Reshaping an antibody Fv against a GCN5-related N-acetyltransferase

The surface covered in this example belongs to a GCN5-related N-acetyltransferase from Isoptericola. It spans several strands and their neighbouring loops and helices, mixing charged side chains with aromatic and aliphatic ones. Every structure and outcome described here is a model's prediction rather than an experimental result.

The target sequence: MTGFPDYDVVRDDANGRYEARVRGRGPDAGRVIGMLRFREADGVVVMPSTVTDPAFRGHGVAASLTRAALDDARAAGLRVRPDCWYVDEWIDAHPEYADLRASAGGA

The starting Fv: VH: EVQLVESGGGLVQPGGSLRLSCAASGFTLSTYAMHWVRQAPGKGLEWVASIRPKGGYTYYADSVKGRFTISADTSKNTAYLQMNSLRAEDTAVYYCARDADYTTGAFLFEYWGQGTLVTVSS VL: DIQMTQSPSSLSASVGDRVTITCRASQSIGDDLAWYQQKPGKAPKLLIYSEKFKQSGVPSRFSGSRSGTDFTLTISSLQPEDFATYYCQQTYVTGDRTVTFGQGTKVEIK

Predicted complex (target, then binder):
Amino acid sequence: MTGFPDYDVVRDDANGRYEARVRGRGPDAGRVIGMLRFREADGVVVMPSTVTDPAFRGHGVAASLTRAALDDARAAGLRVRPDCWYVDEWIDAHPEYADLRASAGGA
Amino acid sequence: EVQLVESGGGLVQPGGSLRLSCAASGFTLSTYAMHWVRQAPGKGLEWVASIRPKGGYTYYADSVKGRFTISADTSKNTAYLQMNSLRAEDTAVYYCARDADYTTGAFLFEYWGQGTLVTVSS
Amino acid sequence: DIQMTQSPSSLSASVGDRVTITCRASQSIGDDLAWYQQKPGKAPKLLIYSEKFKQSGVPSRFSGSRSGTDFTLTISSLQPEDFATYYCQQTYVTGDRTVTFGQGTKVEIK
Repeated sequence: MTGFPDYDVVRDDANGRYEARVRGRGPDAGRVIGMLRFREADGVVVMPSTVTDPAFRGHGVAASLTRAALDDARAAGLRVRPDCWYVDEWIDAHPEYADLRASAGGA
Repeated sequence: EVQLVESGGGLVQPGGSLRLSCAASGFTLSTYAMHWVRQAPGKGLEWVASIRPKGGYTYYADSVKGRFTISADTSKNTAYLQMNSLRAEDTAVYYCARDADYTTGAFLFEYWGQGTLVTVSS
Repeated sequence: DIQMTQSPSSLSASVGDRVTITCRASQSIGDDLAWYQQKPGKAPKLLIYSEKFKQSGVPSRFSGSRSGTDFTLTISSLQPEDFATYYCQQTYVTGDRTVTFGQGTKVEIK
């Protein structure tokens, strides 16, 4: 897709979020075009919201953020509470992440 | 372009029922969350109900739980609010709203209809 | 429930003035706040979300900021079309999906 900029997913622990940041040089370089928020406590990562800049919708930014966040949670041995509707439905659509869901019975 | 048109408002007695419709055009209803937000005369905004596009999950303000039902008919591209056991405090202009693009966030009321007035009076 | 307290309830200002409206959340909501503008007889219009992202077509004179649980909408140079009522709304969702608005701030011509 020509015209949609390359971006990196960067974790910002100080602000509790993942950011999609436009790469390289150009008018949008360094711009945050998407965020996935998180909060960690007691072995659980709560993901309350995912947002995408209106100008950058429809190009997989939310999916990139979600994949990065869930992969990190797995690597850290954390369970996920996907309060965000996007992440909740994304886990449903990607069964390989279903075991990350936090539950009251412990799984 | 995106348009939302509410209808079905009117005068109703306490304890009565009313069904509001929100006809959507310019997008496929089944791909966005839909909301009802009301505004009593001279007052602020109050969220009422929401429906998610997938799974049919519904959410309600405490003030309307058990009395109101939000639904959607994707074949008609229309959302509904069934209001039962109406009370005077339900008097308001009722707006339907479309959530932002699902990937942008939730409970971001990006598009609004013009509103329909519901008056609950003896 | 997360309560949103706006201040002031109303203000009078002249064209060209810098206007500041504050919204305080009763608990931490991170950046999960939106601002709406409503003119008499019209539906609200989304201006800013996630405390700082502007909706398409929103003039550069509108900006949002946060300090802790205090959120601020600033209009750097008030224009005639900006006389309206402004609402904040928390968008922080929990399992019970409670959504709340501030009570509104009316901006009137002096």

Residues are numbered sequentially along each chain, not by an antibody scheme. The starting design, which has no reliably predicted pose on the target, is the first running best.

Round 1 combines heavy-chain Gly105Lys and Glu110Arg with light-chain Tyr49Asp, a set worth examining because it is predicted to impair binding. All three alter charge, two in CDR-H3 and one in the framework. Neither design has a dependable pose, so contacts cannot explain the result, and the set is dropped.

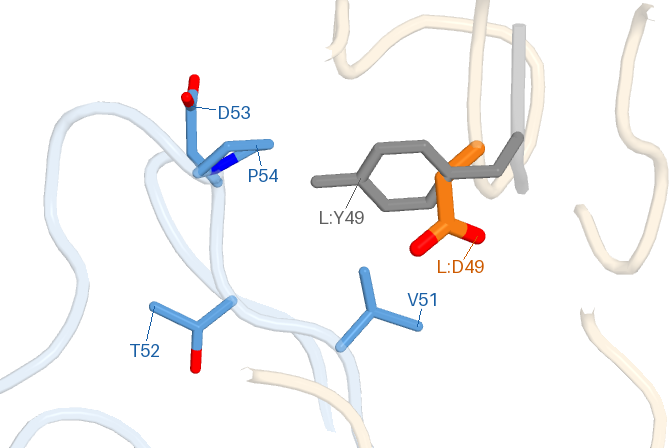
Light-chain Tyr49Asp is shown near target Val51, Thr52, Asp53 and Pro54, with the old side chain gray, the new one orange and target residues blue. Dashes in these pictures mark polar contacts in a single prediction; the text goes by what most predictions agree on, which may be fewer bonds.

Round 2 tries heavy-chain Asp101Phe and Phe107Tyr with light-chain Asp32Glu on the target: a predicted impairment. CDR-H3 trades a carboxylate for a ring and gains a hydroxyl, while a CDR-L1 acid lengthens. The pose remains uncertain and the starting design stays.

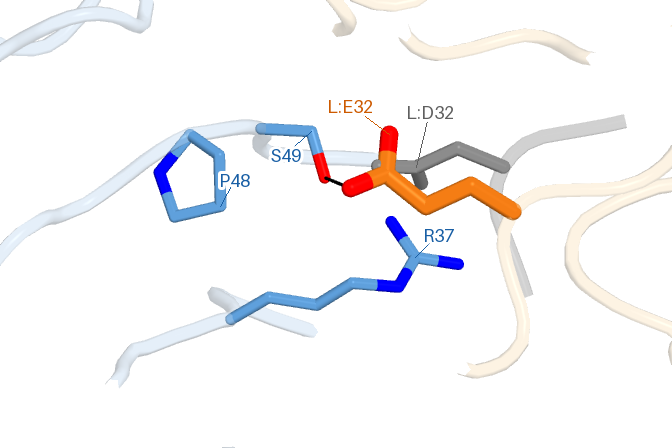
Light-chain Asp32Glu is shown beside target Arg37, Pro48 and Ser49.

For round 3, heavy-chain Ala33Leu, Asp99Tyr and Tyr102Phe, the computed call is worse. These substitutions make CDR-H1 and CDR-H3 more hydrophobic without producing a pose that can be interpreted, and none is kept.

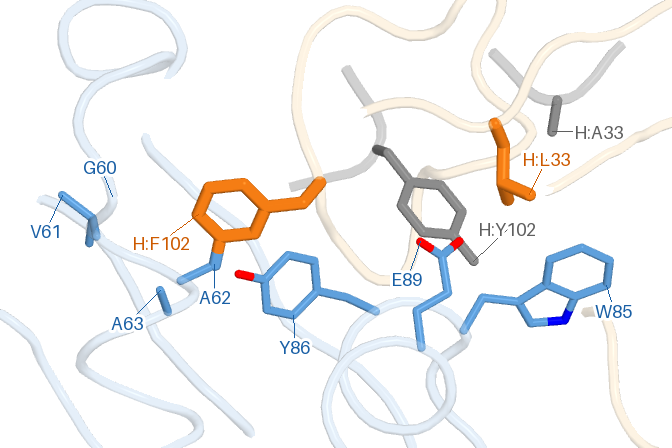
Heavy-chain Tyr102Phe and Ala33Leu are shown near target Ala62, Trp85, Tyr86 and Glu89.

A quick look at round 4, heavy-chain Phe107Ile, suggests that it helps predicted binding. The Fv now takes a definite pose, yet this CDR-H3 isoleucine makes no lasting contact with the target. Its benefit may be indirect, perhaps because a smaller side chain lets the loop settle. This variant becomes the running best.

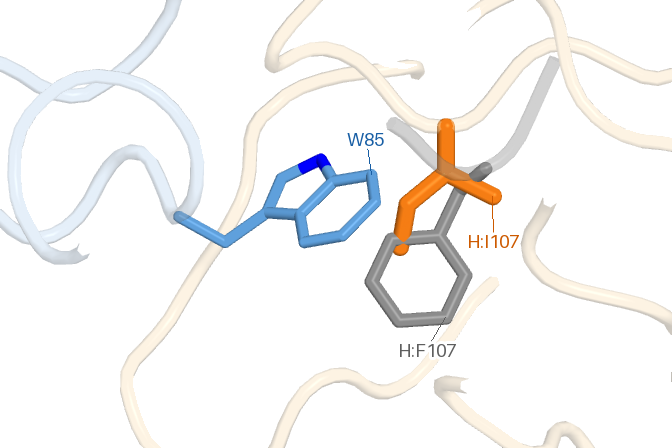
Heavy-chain Phe107Ile is shown with target Trp85.

Round 5, heavy-chain Ile107Tyr, merits attention because it greatly impairs modelled binding. The pose becomes uncertain again. Both aromatic residues fare worse than isoleucine, suggesting that a ring fits poorly in the Fv as it stands at this stage. Isoleucine stays.

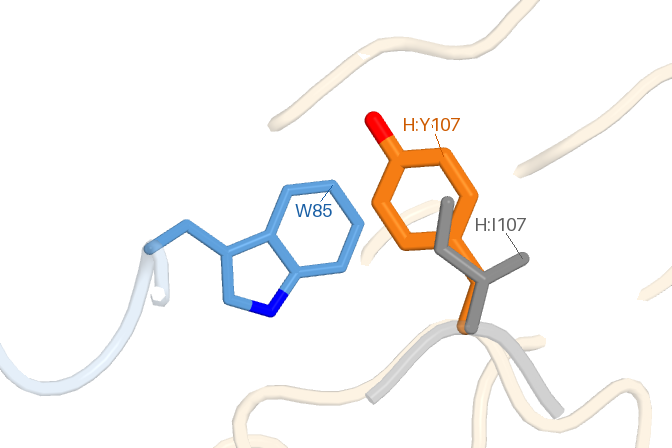
Heavy-chain Ile107Tyr is shown with target Trp85.

Round 6 tests heavy-chain Glu110Leu against the target: an expected impairment. The CDR-H3 glutamate forms a salt bridge with target Arg57, whereas leucine only grazes that residue. Losing the charge pair is the likely cost, and glutamate is retained.

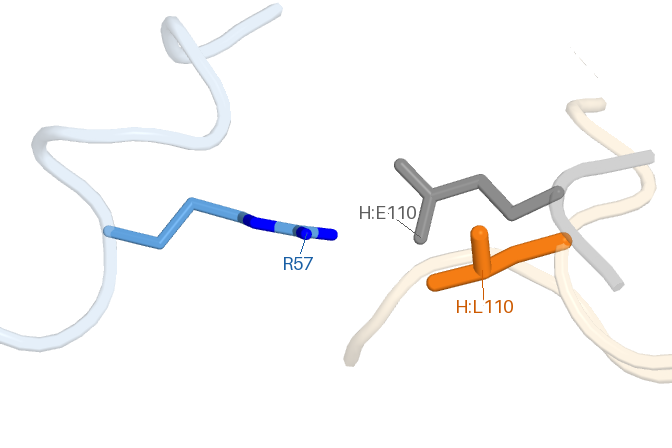
Heavy-chain Glu110Leu is shown beside target Arg57.

For round 7, heavy-chain Gly105Ser with light-chain Gln55Leu and Thr94Ser, the predicted verdict is better. Heavy-chain Ser105 keeps glycine's backbone-to-backbone hydrogen bond with target Thr50. It also rests against target Trp85 and forms hydrogen bonds with it, including to its backbone. In CDR-L2, leucine lies against target Pro54, a nonpolar ring that glutamine hardly reaches. Light-chain position 94 has no persistent contact in either form.

Elsewhere, heavy-chain Lys54 gains a salt bridge to target Glu89, heavy-chain Tyr102 meets target Tyr86, and heavy-chain Thr104 hydrogen-bonds to the backbone of target Thr52. No substitution can be credited alone, and all three pass into the running best.

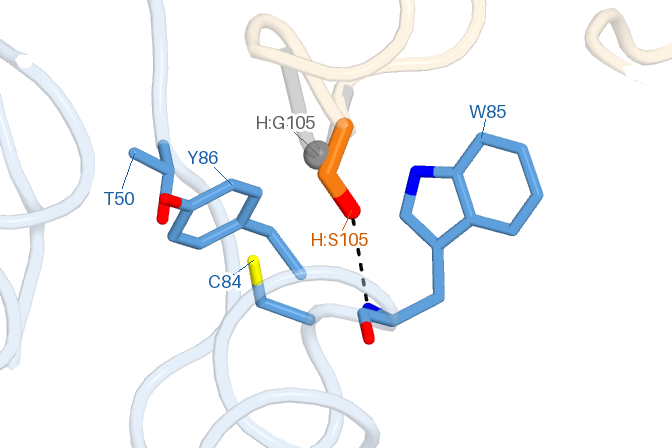
Heavy-chain Gly105Ser is shown with target Thr50, Cys84, Trp85 and Tyr86.

At a glance, round 8, heavy-chain Thr104Ser and Ile107Tyr with light-chain Asp31Ile, seems to help modelled binding. Heavy-chain Ser104 gives up contact with target Val51 but keeps the bond to target Thr52, while heavy-chain Tyr107 reaches target Trp85. Light-chain position 31 exchanges a salt bridge with target Arg17 for packing against that arginine and target Met35.

Light-chain Phe53, Tyr92 and Arg97 gain contact with target Pro54, Arg37 and Asp83, respectively. Against this, heavy-chain Arg52 and Lys54 lose salt bridges to target Glu89, and light-chain Asp32 loses a hydrogen bond to target Ser49. The added packing plausibly outweighs these losses. All three substitutions are carried forward, including the tyrosine that fares so poorly in round 5, whose effect may depend on its neighbours.

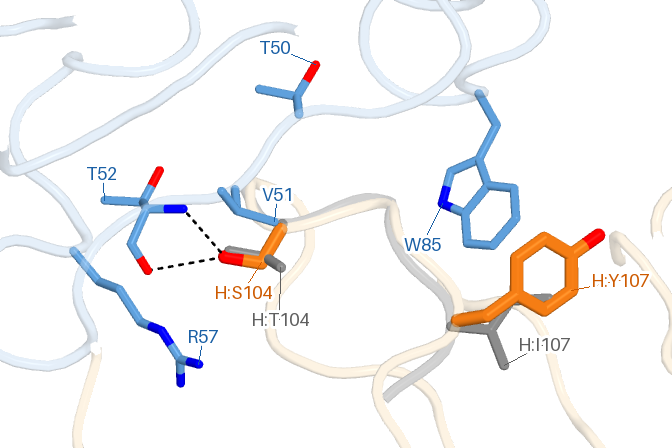
Heavy-chain Thr104Ser and Ile107Tyr are shown with target Thr50, Val51, Thr52, Arg57 and Trp85.

Round 9, heavy-chain Arg52Tyr with light-chain Phe53Leu, is instructive because it sharply impairs predicted binding. The CDR-H2 tyrosine still touches target Trp85 but cannot replace arginine's salt bridge to target Asp88. Light-chain Phe53 covers target Val32 through Met35 and Val51 through Pro54, whereas leucine reaches only target Arg17, Val32 and Met35. The Fv shifts, breaking the bond between heavy-chain Ser105 and target Thr50 and bringing heavy-chain Arg98 near the like charge of target Arg57. Either substitution could be responsible, and both are discarded.

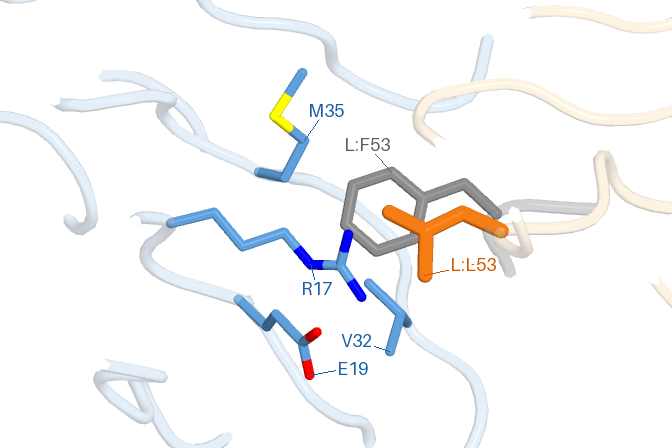
Light-chain Phe53Leu is shown near target Arg17, Glu19, Val32 and Met35, with the old binder laid onto the new pose.

Round 10 tries heavy-chain Tyr107Arg and light-chain Arg97Met on the target: a computed impairment. The new heavy-chain arginine loses tyrosine's contact with target Trp85. The CDR-L3 methionine touches that tryptophan but abandons a salt bridge, hydrogen bonding and packing with target Asp83. Heavy-chain Ser105 also loses its bond to the backbone of target Trp85. The new contacts apparently do not compensate, and the running best stands.

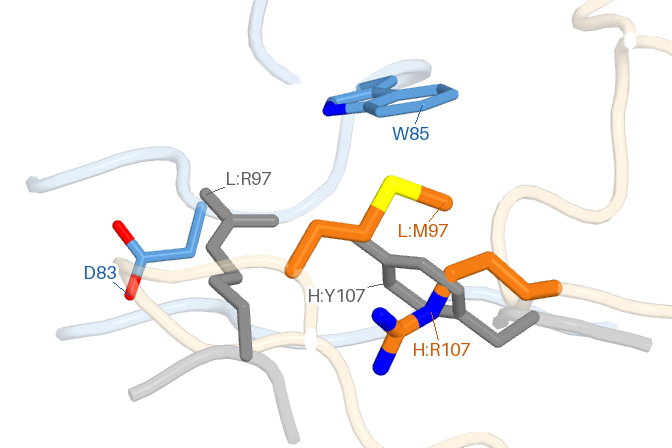
Light-chain Arg97Met and heavy-chain Tyr107Arg are shown with target Asp83 and Trp85.

For round 11, light-chain Ile31Met, Asp32Tyr and Ser50Phe, the computed call is far worse. No trustworthy pose remains. Tyrosine removes the charge that pairs with target Arg37, and phenylalanine may crowd target Met35 and Val51, which serine only brushes. These explanations cannot be separated, and the set is dropped.

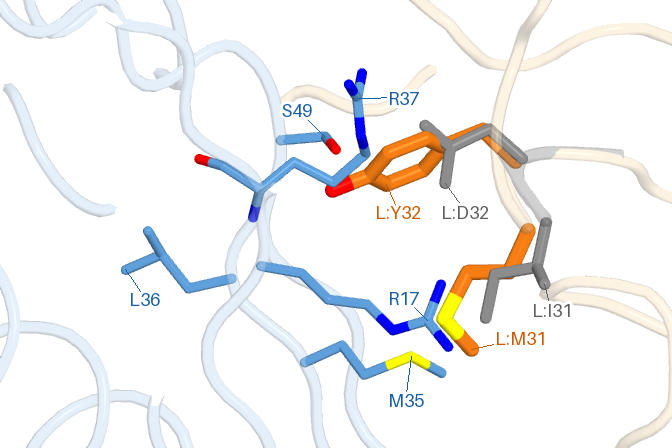
Light-chain Asp32Tyr and Ile31Met are laid onto the earlier pose near target Arg17, Met35, Arg37 and Ser49.

On brief inspection, round 12, heavy-chain Ala100Thr, seems to hurt predicted binding. Alanine scarcely reaches target Arg57, while threonine hydrogen-bonds to it. The contacts do not explain the decline, and alanine stays.

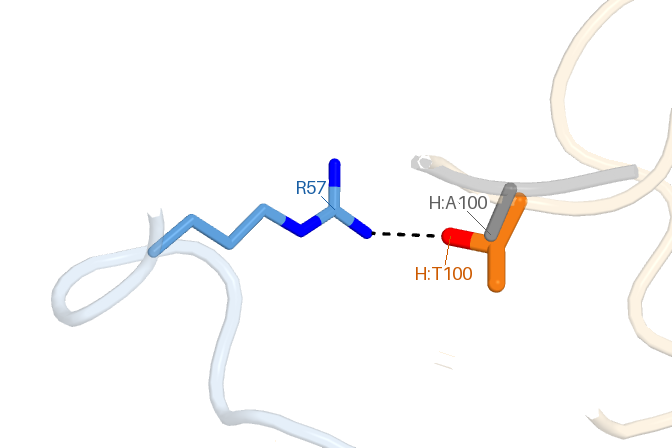
Heavy-chain Ala100Thr is shown beside target Arg57.

Round 13, heavy-chain Thr103Leu with light-chain Asp32Gln and Phe53Arg, deserves a look because it is predicted to impair binding severely. In the running best, heavy-chain Thr103 hydrogen-bonds to target Thr52 and touches target Ala62, light-chain Asp32 pairs with target Arg37, and light-chain Phe53 covers its broad patch. Removing the hydroxyl, the charge and the ring together probably explains why the pose is no longer defined. None of the three is kept.

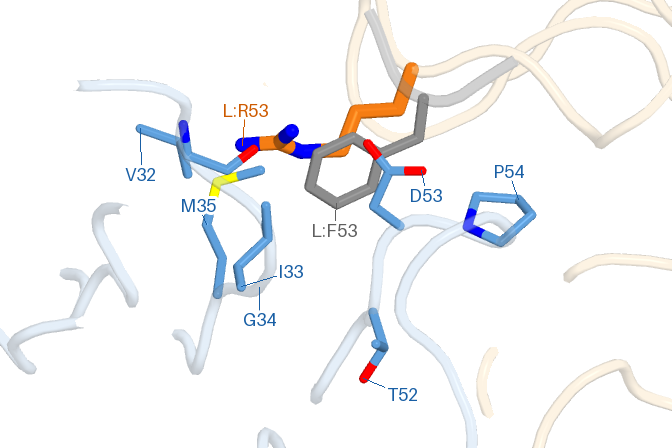
Light-chain Phe53Arg is laid onto the earlier pose near target Val32 through Met35 and Thr52 through Pro54.

Round 14 tests heavy-chain Ala33Ile against the target: a predicted impairment. Both side chains sit against target Trp85, and heavy-chain Arg52 even regains a salt bridge to target Glu89. The contacts offer no clear cause, and the running best is unchanged.

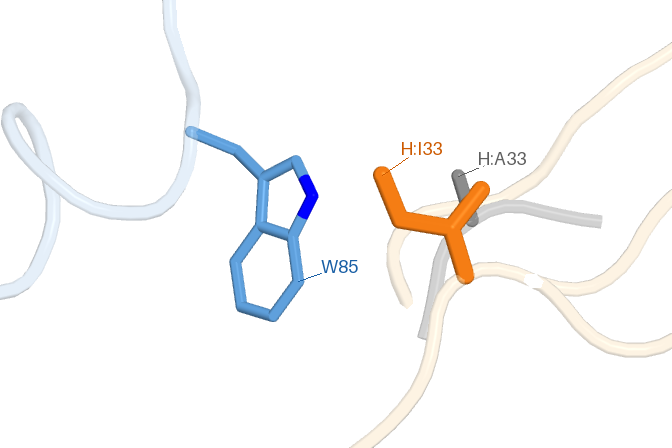
Heavy-chain Ala33Ile is shown beside target Trp85.

For round 15, light-chain Lys52Asn and Val93Leu, the modelled verdict is better. Neither residue at light-chain position 52 holds a contact with the target. The longer leucine in CDR-L3 just reaches target Pro48 and Ser49, and light-chain Arg97 gains a hydrogen bond to the backbone of that proline. The loop may sit more snugly, although neither substitution is tested alone. Both join the running best.

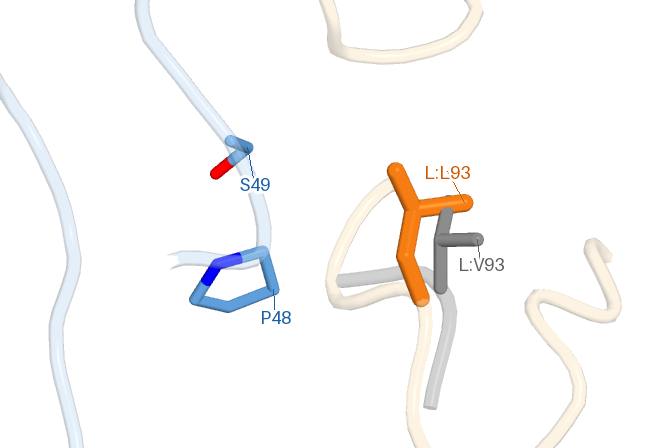
Light-chain Val93Leu is shown with target Pro48 and Ser49.

A quick look at round 16, heavy-chain Ala33Ile with Ala100Thr, suggests little change in predicted binding. Isoleucine again lies against target Trp85 and threonine again bonds to target Arg57. Each is unfavourable alone in the earlier background, and the contacts do not reveal whether pairing them or the altered light chain makes the difference. Neither is adopted.

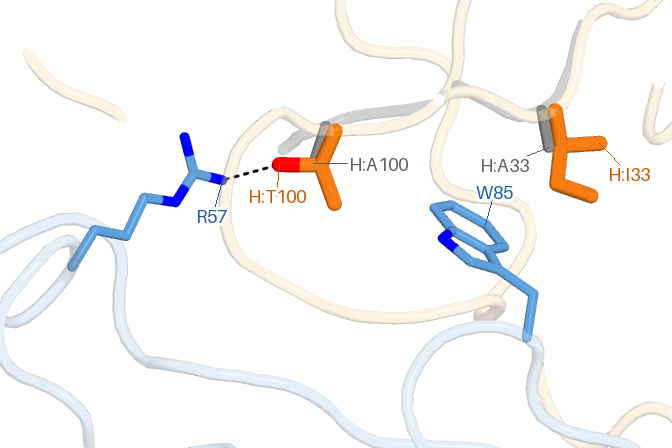
Heavy-chain Ala33Ile and Ala100Thr are shown with target Arg57 and Trp85.

The overall best is the design from round 15, which has a confidently modelled interface and is predicted to be far better than the start. It carries heavy-chain Thr104Ser, Gly105Ser and Phe107Tyr, and light-chain Asp31Ile, Lys52Asn, Gln55Leu, Val93Leu and Thr94Ser.

The final Fv: VH: EVQLVESGGGLVQPGGSLRLSCAASGFTLSTYAMHWVRQAPGKGLEWVASIRPKGGYTYYADSVKGRFTISADTSKNTAYLQMNSLRAEDTAVYYCARDADYTSSAYLFEYWGQGTLVTVSS VL: DIQMTQSPSSLSASVGDRVTITCRASQSIGIDLAWYQQKPGKAPKLLIYSENFKLSGVPSRFSGSRSGTDFTLTISSLQPEDFATYYCQQTYLSGDRTVTFGQGTKVEIK

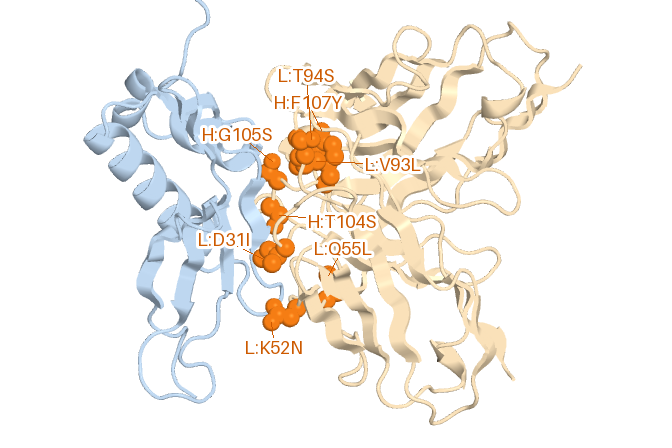
The whole final complex is shown with the target pale blue, the binder pale orange and the side chains that differ from the start as orange spheres.

The predictions favour a binder that covers the target's strands and Pro54 with aromatic and aliphatic side chains, namely light-chain Phe53, Tyr49, Ile31 and Leu55. In CDR-H3 they favour small polar residues at heavy-chain positions 103 to 105, with Ser105 linking target Thr50 and Trp85, and a neighbouring ring, heavy-chain Tyr102, against target Tyr86. Tyrosine at heavy-chain position 107 appears acceptable only in suitable surroundings.

They also favour complementary charges: heavy-chain Asp101 and Glu110 for target Arg57, light-chain Asp32 for target Arg37, heavy-chain Arg52 and Lys54 for target Asp88 and Asp92, and light-chain Arg97 beside target Asp83. Enlarging heavy-chain Ala33 or Ala100 brings no predicted gain. The changes to avoid are those that remove a charge partner or replace the ring of light-chain Phe53, although among these only the loss of heavy-chain Glu110 is tested in isolation.